Side-chain changes in a nanobody against a Streptomyces acyl carrier protein

The starting design is a 118-residue nanobody modelled against a patch of helices and loops on an acyl carrier protein from Streptomyces. All structures and outcomes here are computed, with no affinity measurement behind them.

Target sequence: MYGLPCPVRGHAVPLRPHSIEEQPVNDLSYSDFESALRKALPFLDDEKPVDAHASLTELGLDSLTLLGLVAELEDRFSLELPDEMLVMETFATPSTLWSALSELTRS

Starting nanobody: EVQLVESGGGLVQPGGSLTLSCAASGFTISDYSMAWYRQAPGKKRELVAGINPDGPTEYMDSVKGRFTISRDNAKNSVYLQMNSLRAEDTAVYYCAALEYGEIIIMYWGQGTLVTVSS

Folding the sequences together gives this model.
């Protein structure tokens, strides 16, 4: 482990920008997104699909779980969330978050 | 201008202890939630421990009873005391800061390596 990591703005792992399918984000599994939510949020019901309009705060989103959710999404989807997405409206519900992620990865 | 600088990593034997420090500059941690994350090679980052501005703490299950996060606002610093270290604790440890309000402000440190090996 050698490198002196710079203060990280992100490991800007580029999406797959030239995929012939053009919209691999459409093939991004919503189930992978749900898995990220379940790993980061403590109050999700394992027996039901995630309610896309539920308040993420009521599902356990707070300062610490938000850090974890961002890390999980970035790792799982190989992306870096831009500062512009880091607003409360993005993280209001699973639907708003999924929409923002989908727009981020659209070429 | 904003920095989080971790220190205190190193090589330690199983069962040993280390204290990690995170010094903040360019902002005052008083209103921030502070956390330690870790990432082992080829694995996802995971939350290790967090501490809110008011004092409440959270820990991942595998470190409860072994790790303690603390903050010292006067020194603008956060610490992670790691006891009873195990091989699976080997990772780069990152300090993070988050303020959760109308906007979300996040800062990440550069990381410090902890290696637990005999």
């Amino acid at each position: 482990m050698y490198g002196l990591p710079c203060p990280v703005r992100g490991h800007a792992v580029p999406l797959r920008p030239h995929s012939i399918e053009e919209q691999p984000v459409n093939d991004l599994s919503y189930s992978d997104f749900e898995s990220a939510l379940r790993k980061a949020l403590p109050f999700l019901d394992d027996e039901k699909p995630v309610d896309a309009h539920a308040s993420l705060t009521e599902l356990g989103l707070d300062s610490l779980t938000l850090l974890g959710l961002v890390a999980e999404l970035e790792d799982r989807f190989s992306l870096e969330l831009p500062d512009e997405m880091l607003v409360m409206e993005t993280f209001a519900t699973p639907s708003t978050l999924w929409s923002a992620l989908s727009e981020l990865t659209r070429s | 201008e904003v920095q989080l600088v971790e220190s205190g990593g190193g090589l330690v034997q199983p069962g040993g202890s280390l204290t990690l420090s995170c010094a903040a500059s360019g902002f005052t941690i008083s209103d921030y939630s502070m956390a330690w994350y870790r990432q082992a090679p080829g694995k996802k980052r995971e939350l290790v421990a967090g501490i809110n501005p008011d004092g409440p703490t959270e820990y991942m299950d595998s470190v409860k009873g072994r790790f303690t996060i603390s903050r010292d606002n006067a020194k603008n610093s956060v610490y992670l005391q790691m006891n009873s270290l195990r091989a699976e604790d080997t990772a780069v440890y990152y300090c993070a800061a988050l303020e959760y309000g109308e906007i979300i402000i996040m800062y990440w440190g550069q990381g410090t390596l902890v290696t637990v090996s005999s």

Numbering is sequential along each chain and follows no antibody scheme. The binder's first two loops, CDR1 and CDR2, meet target Ser63, Leu64 and Leu67. CDR3 reaches from that helix to target Leu86, Val87, Met88 and Phe91, while framework Arg45 forms a salt bridge with target Glu74. Each candidate is built from and compared with the template, the best design so far.

The first candidate, N52V/E58Q, changes two CDR2 residues that rest against target Leu64. The predicted effect is negative. No reliable pose emerges, so the new contacts are unknown, and losing the amide at 52 cannot be separated from losing the charge at 58.

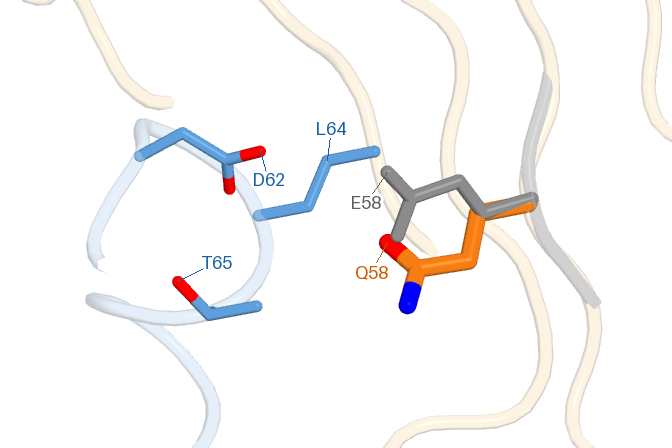
E58Q is laid onto the template's pose near target Asp62, Leu64 and Thr65, with the old side chain gray, the new one orange and the target's residues blue. These views use one predicted model apiece and draw its polar contacts as dashes; the discussion ignores those that don't recur across predictions.

Y100I/G101I alters CDR3, where Tyr100 lies against target Ser63, Leu66 and Met88, and Gly101 grazes Met88. The pair is predicted to be neutral, and the template stays. Although the candidate's placement is uncertain, the result suggests that an aromatic ring at 100 is dispensable.

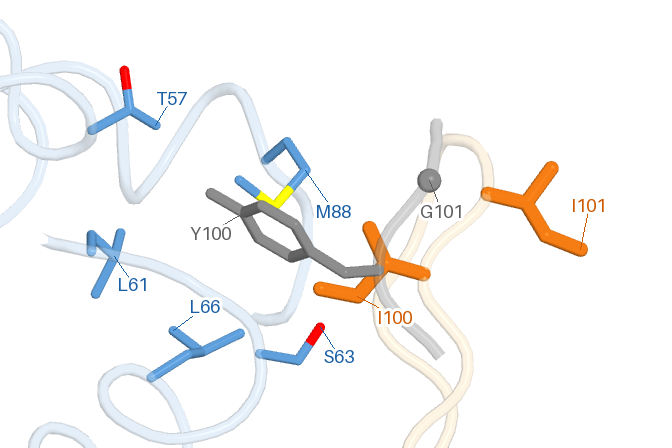
Y100I/G101I is shown with target Ser63, Leu66 and Met88.

G101W/M106V replaces the same glycine along with Met106, which contacts target Leu86. This candidate is inferior by the score and has no dependable pose. Tryptophan may crowd the loop, or valine may lack methionine's reach.

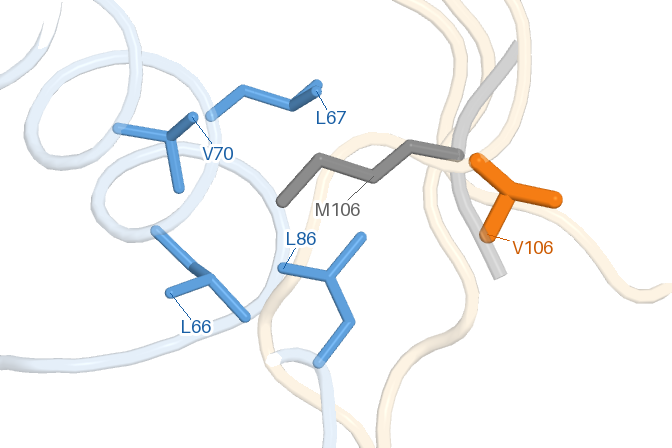
M106V is overlaid on the template's pose beside target Leu66, Leu67 and Leu86.

In L98Y/M106V, the change next to target Leu86 is paired with one at Leu98, which sits on target Ser63, Leu66 and Leu67. The combination is predicted to be harmful. Its contacts cannot be assigned, but a rigid ring with a hydroxyl may suit this mostly aliphatic surface less well than leucine does.

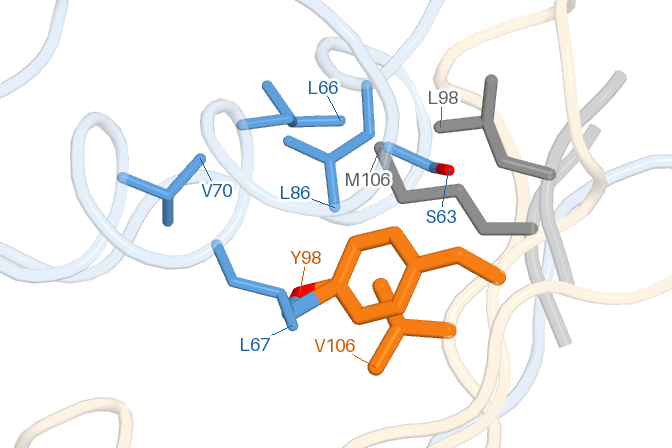
L98Y/M106V appears with target Ser63, Leu66, Leu67 and Leu86.

Y100V/I104G changes Tyr100, beside target Ser63, and Ile104, which nestles among target Leu66, Leu86, Val87, Met88 and Phe91 and shares a backbone hydrogen bond with Leu86. These changes are predicted to be deleterious. The pose is unresolved, though glycine would presumably leave that hydrophobic pocket empty and loosen the backbone.

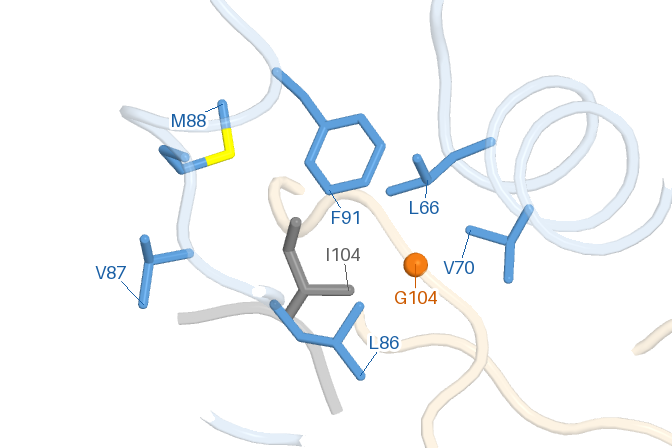
I104G is placed on the template's pose among target Leu66, Leu86, Met88 and Phe91.

S33D/Y100R puts charges at two binder positions that meet target Ser63, one through the hydrogen bond of Ser33 and the other through the packing of Tyr100. The predicted effect is negative, and no trustworthy pose results. One possible cost is stripping water from charged groups near the target's leucines.

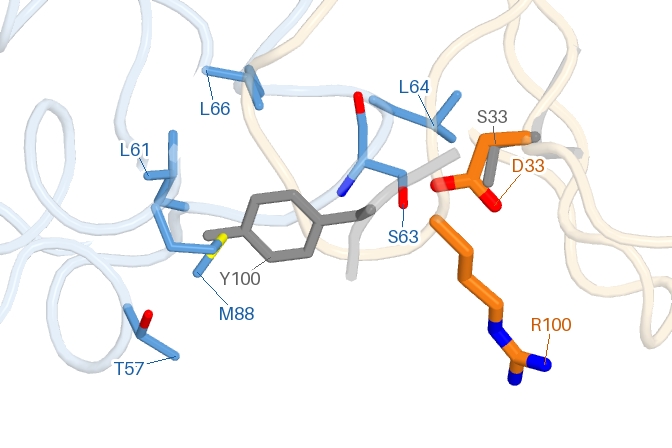
S33D/Y100R is superimposed on the template's pose near target Ser63, Leu64 and Leu66.

G50F/L98F places phenylalanine at Gly50, which only brushes target Leu64, and at Leu98, which contacts target Ser63, Leu66 and Leu67. By the score, the candidate is inferior. Either ring could be too bulky to fit against the helix, but the model is too uncertain to show this.

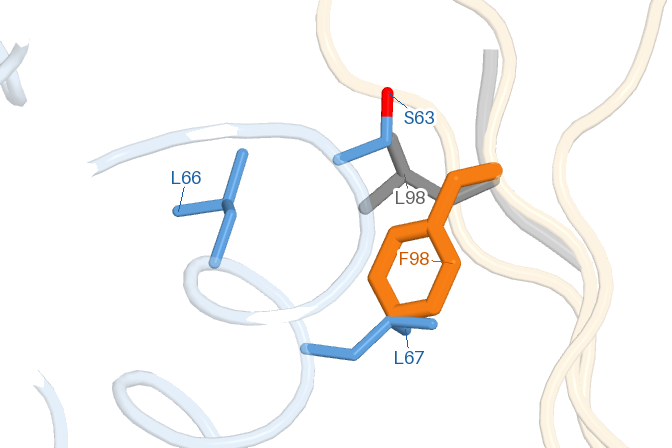
L98F is laid onto the template's pose beside target Ser63, Leu66 and Leu67.

A35I/I104M enlarges Ala35, which touches target Leu67, and exchanges the isoleucine in the pocket around target Leu86 for methionine. The pair is predicted to be harmful. With no settled pose, crowding at 35 and a poorer fit of the flexible, unbranched chain at 104 are both plausible.

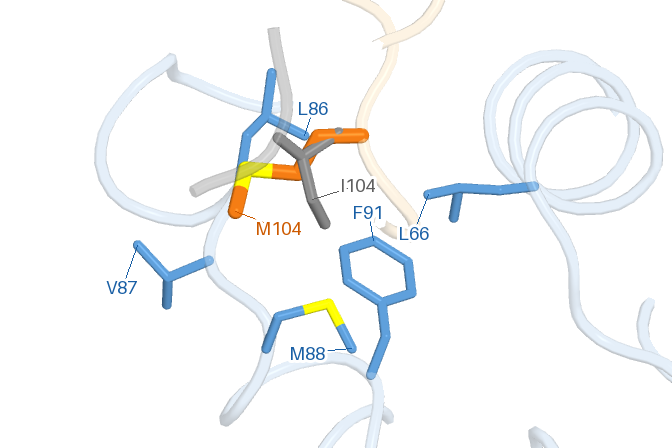
I104M is overlaid on the template's pose among target Leu66, Leu86, Val87 and Phe91.

G50L/N52M adds hydrophobic side chains opposite target Leu64, which Gly50 skims and Asn52 leans on. The predicted effect is negative, so the starting design remains the template. The new contacts are undetermined, but a nearby leucine seems insufficient reason to add nonpolar bulk, which also needs room.

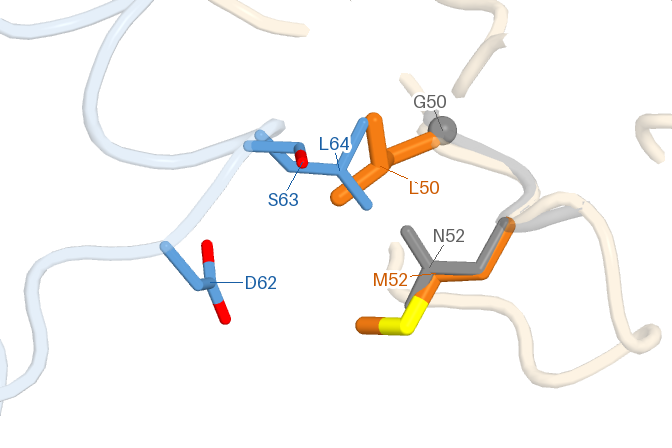
G50L/N52M is set on the template's pose next to target Asp62, Ser63 and Leu64.

S33T/Y100T introduces threonine at Ser33, hydrogen-bonded to target Ser63, and at Tyr100, which covers target Ser63, Leu66 and Met88. It is predicted to be beneficial and becomes the template.

Thr33 now packs against target Ser63 and Leu64, while Thr100 makes only glancing contact with Ser63 and Leu66. The binder shifts, so that its Lys44 hydrogen-bonds to the backbone of target Glu74 and its Asp61 forms a salt bridge with target Lys39. In exchange, binder Tyr37 loses a hydrogen bond to the target's Leu67 backbone, Leu98 leaves target Leu66, and Met106 leaves target Leu86. The added methyl at 33 and smaller residue at 100 may together allow better seating.

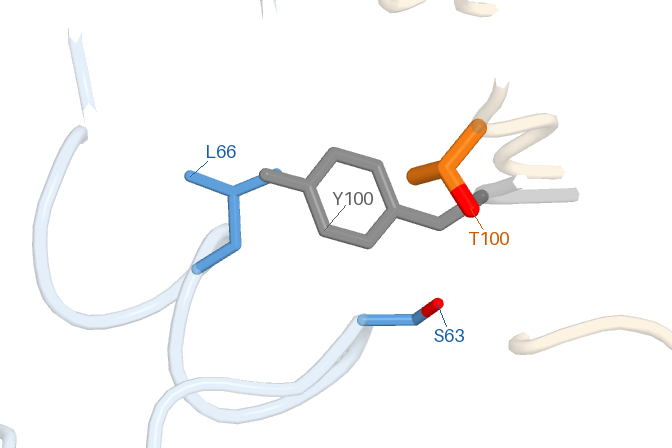
Y100T is shown with target Ser63 and Leu66, the old binder laid onto the new pose.

Y32L/E58L changes Tyr32, which has no consistent target contact, and Glu58, which rests on target Leu64. This candidate is superior by the score, and both changes are carried forward. Leu58 keeps the contact with Leu64, Leu32 still has no stable partner, and a shift in pose lets Thr100 hydrogen-bond to target Ser63. A leucine is probably a better neighbor for Leu64 than a carboxylate, although Y32L may also contribute.

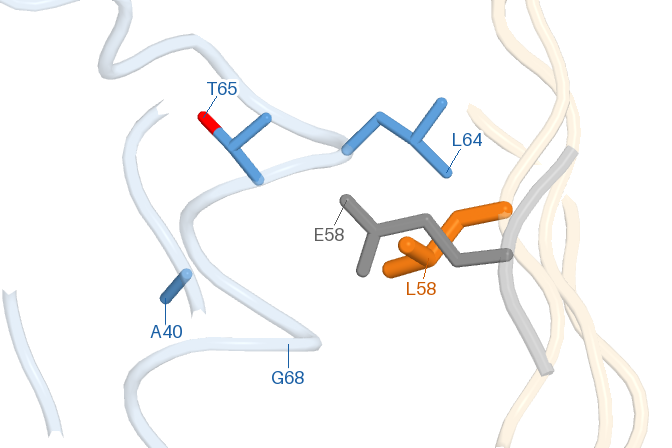
E58L appears with target Ala40, Leu64, Thr65 and Gly68.

E102I/M106Y acts on CDR3, where Glu102 shares a backbone hydrogen bond with target Met88 and Met106 now lies on target Leu67. The predicted effect is positive, making this the new template. Ile102 and Tyr106 keep those same interactions, so the contacts alone do not explain the gain. Isoleucine may steady an extended backbone, or tyrosine may cover Leu67 more fully.

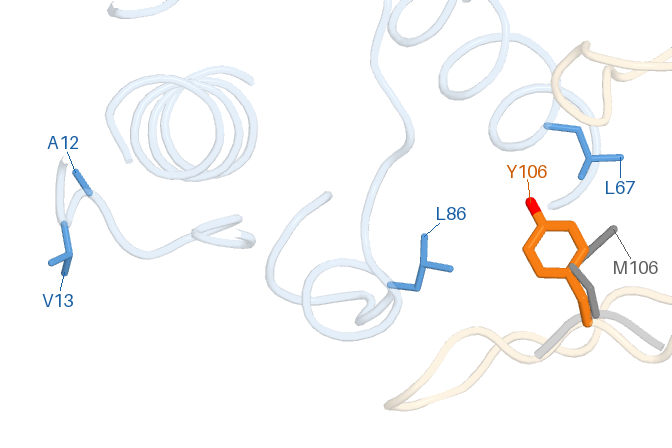
M106Y is drawn with target Ala12, Val13, Leu67 and Leu86.

N52D/I103L changes Asn52, which in this template hydrogen-bonds to target Asp62 and contacts Leu64, and Ile103, which lightly touches target Leu86 and Val87. The pair is predicted to be harmless but brings no gain and is not kept. Asp52 stays on Leu64 while placing its negative charge near that of Asp62. As the pose moves, binder Tyr106 gains contact with target Leu86, and binder Lys44 loses the hydrogen bond it makes in the template to the backbone of target Leu79. The added packing may offset these costs.

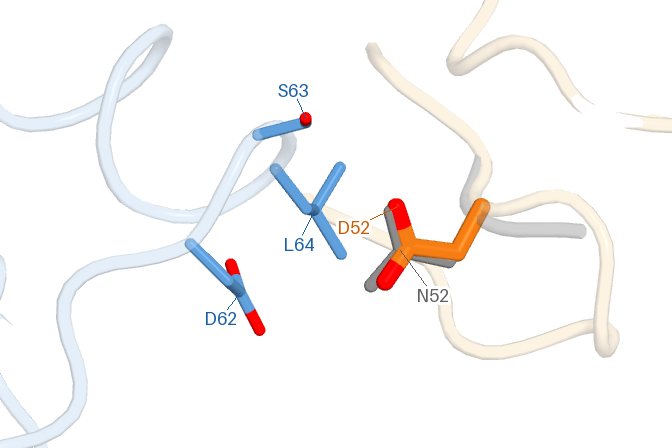
N52D is shown beside target Asp62, Ser63 and Leu64.

N52D/I104S combines the same change near target Asp62 with serine at Ile104, the occupant of the hydrophobic pocket. It is predicted to be strongly deleterious. The two aspartates again lie close, and Ser104 touches only target Leu86, without the backbone hydrogen bond. The binder shifts, separating its Thr33 from target Leu64, its Lys44 from target Leu79 and its Leu98 from target Ser63. Since N52D is tolerated alongside I103L, the emptied pocket is the likelier cause.

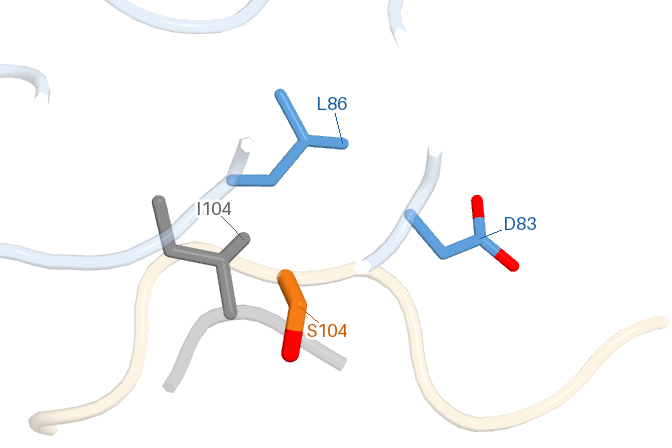
I104S is shown with target Asp83 and Leu86, the old binder superimposed on the new pose.

G50Y/Y106V changes Gly50, at the edge of target Leu64, and Tyr106, which lies on target Leu67. The candidate is far inferior by the score and cannot be placed with confidence. Every candidate with a larger residue at 50 or valine at 106 has lost ground, so crowding at the first site and short reach at the second are both possible.

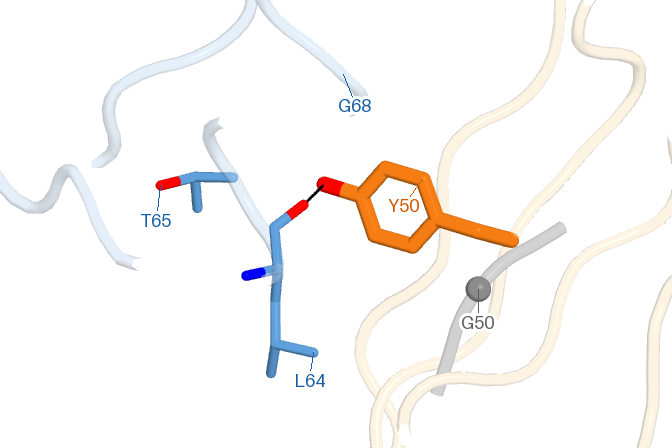
G50Y appears next to target Leu64, Thr65 and Gly68.

T57V/T100E replaces binder Thr57, in faint contact with target Leu64, and Thr100, hydrogen-bonded to target Ser63. The predicted effect is negative, and the template stands. Glu100 both hydrogen-bonds to and packs against Ser63, and the shifted pose brings binder Tyr106 onto target Leu86. These contacts do not account for the decline, though partly burying a carboxylate could be costly.

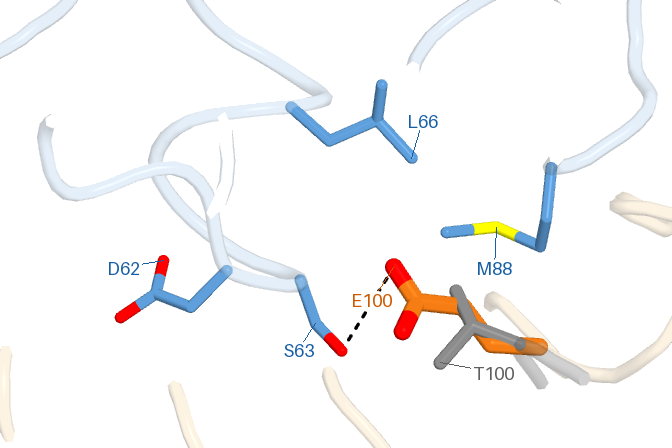
T100E is drawn with target Asp62, Ser63, Leu66 and Met88.

The best design overall therefore carries Y32L/S33T/E58L/Y100T/E102I/M106Y. It is far superior to the start by the score, and its interface is predicted with moderate confidence.

Final nanobody: EVQLVESGGGLVQPGGSLTLSCAASGFTISDLTMAWYRQAPGKKRELVAGINPDGPTLYMDSVKGRFTISRDNAKNSVYLQMNSLRAEDTAVYYCAALETGIIIIYYWGQGTLVTVSS

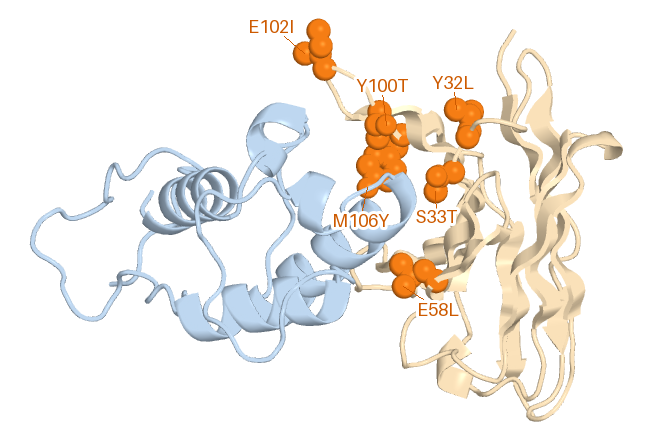
The whole final complex is shown with the target pale blue, the binder pale orange and the side chains that differ from the start as orange spheres.

Against this target, the predictions favor a branched hydrophobic anchor, binder Ile104, in the pocket of target Leu66, Leu86, Val87, Met88 and Phe91, with backbone hydrogen bonds from binder positions 102 and 104. They favor covering the target's helix with Leu58 on Leu64, and with Leu47, Leu98 and Tyr106 on Leu67. Around target Asp62 and Ser63, the preferred binder residues are small, polar and uncharged: Thr33, Asn52 and Thr100. Framework Lys44 and Asp61 add polar links to the target's Leu79 backbone and Lys39.

Because the changes come in pairs, each single preference remains an inference. Within that limit, the predictions disfavor shrinking the anchor at 104, adding bulk at 50, placing an aromatic ring at 98, using valine at 106, and introducing charge at 33 or 100.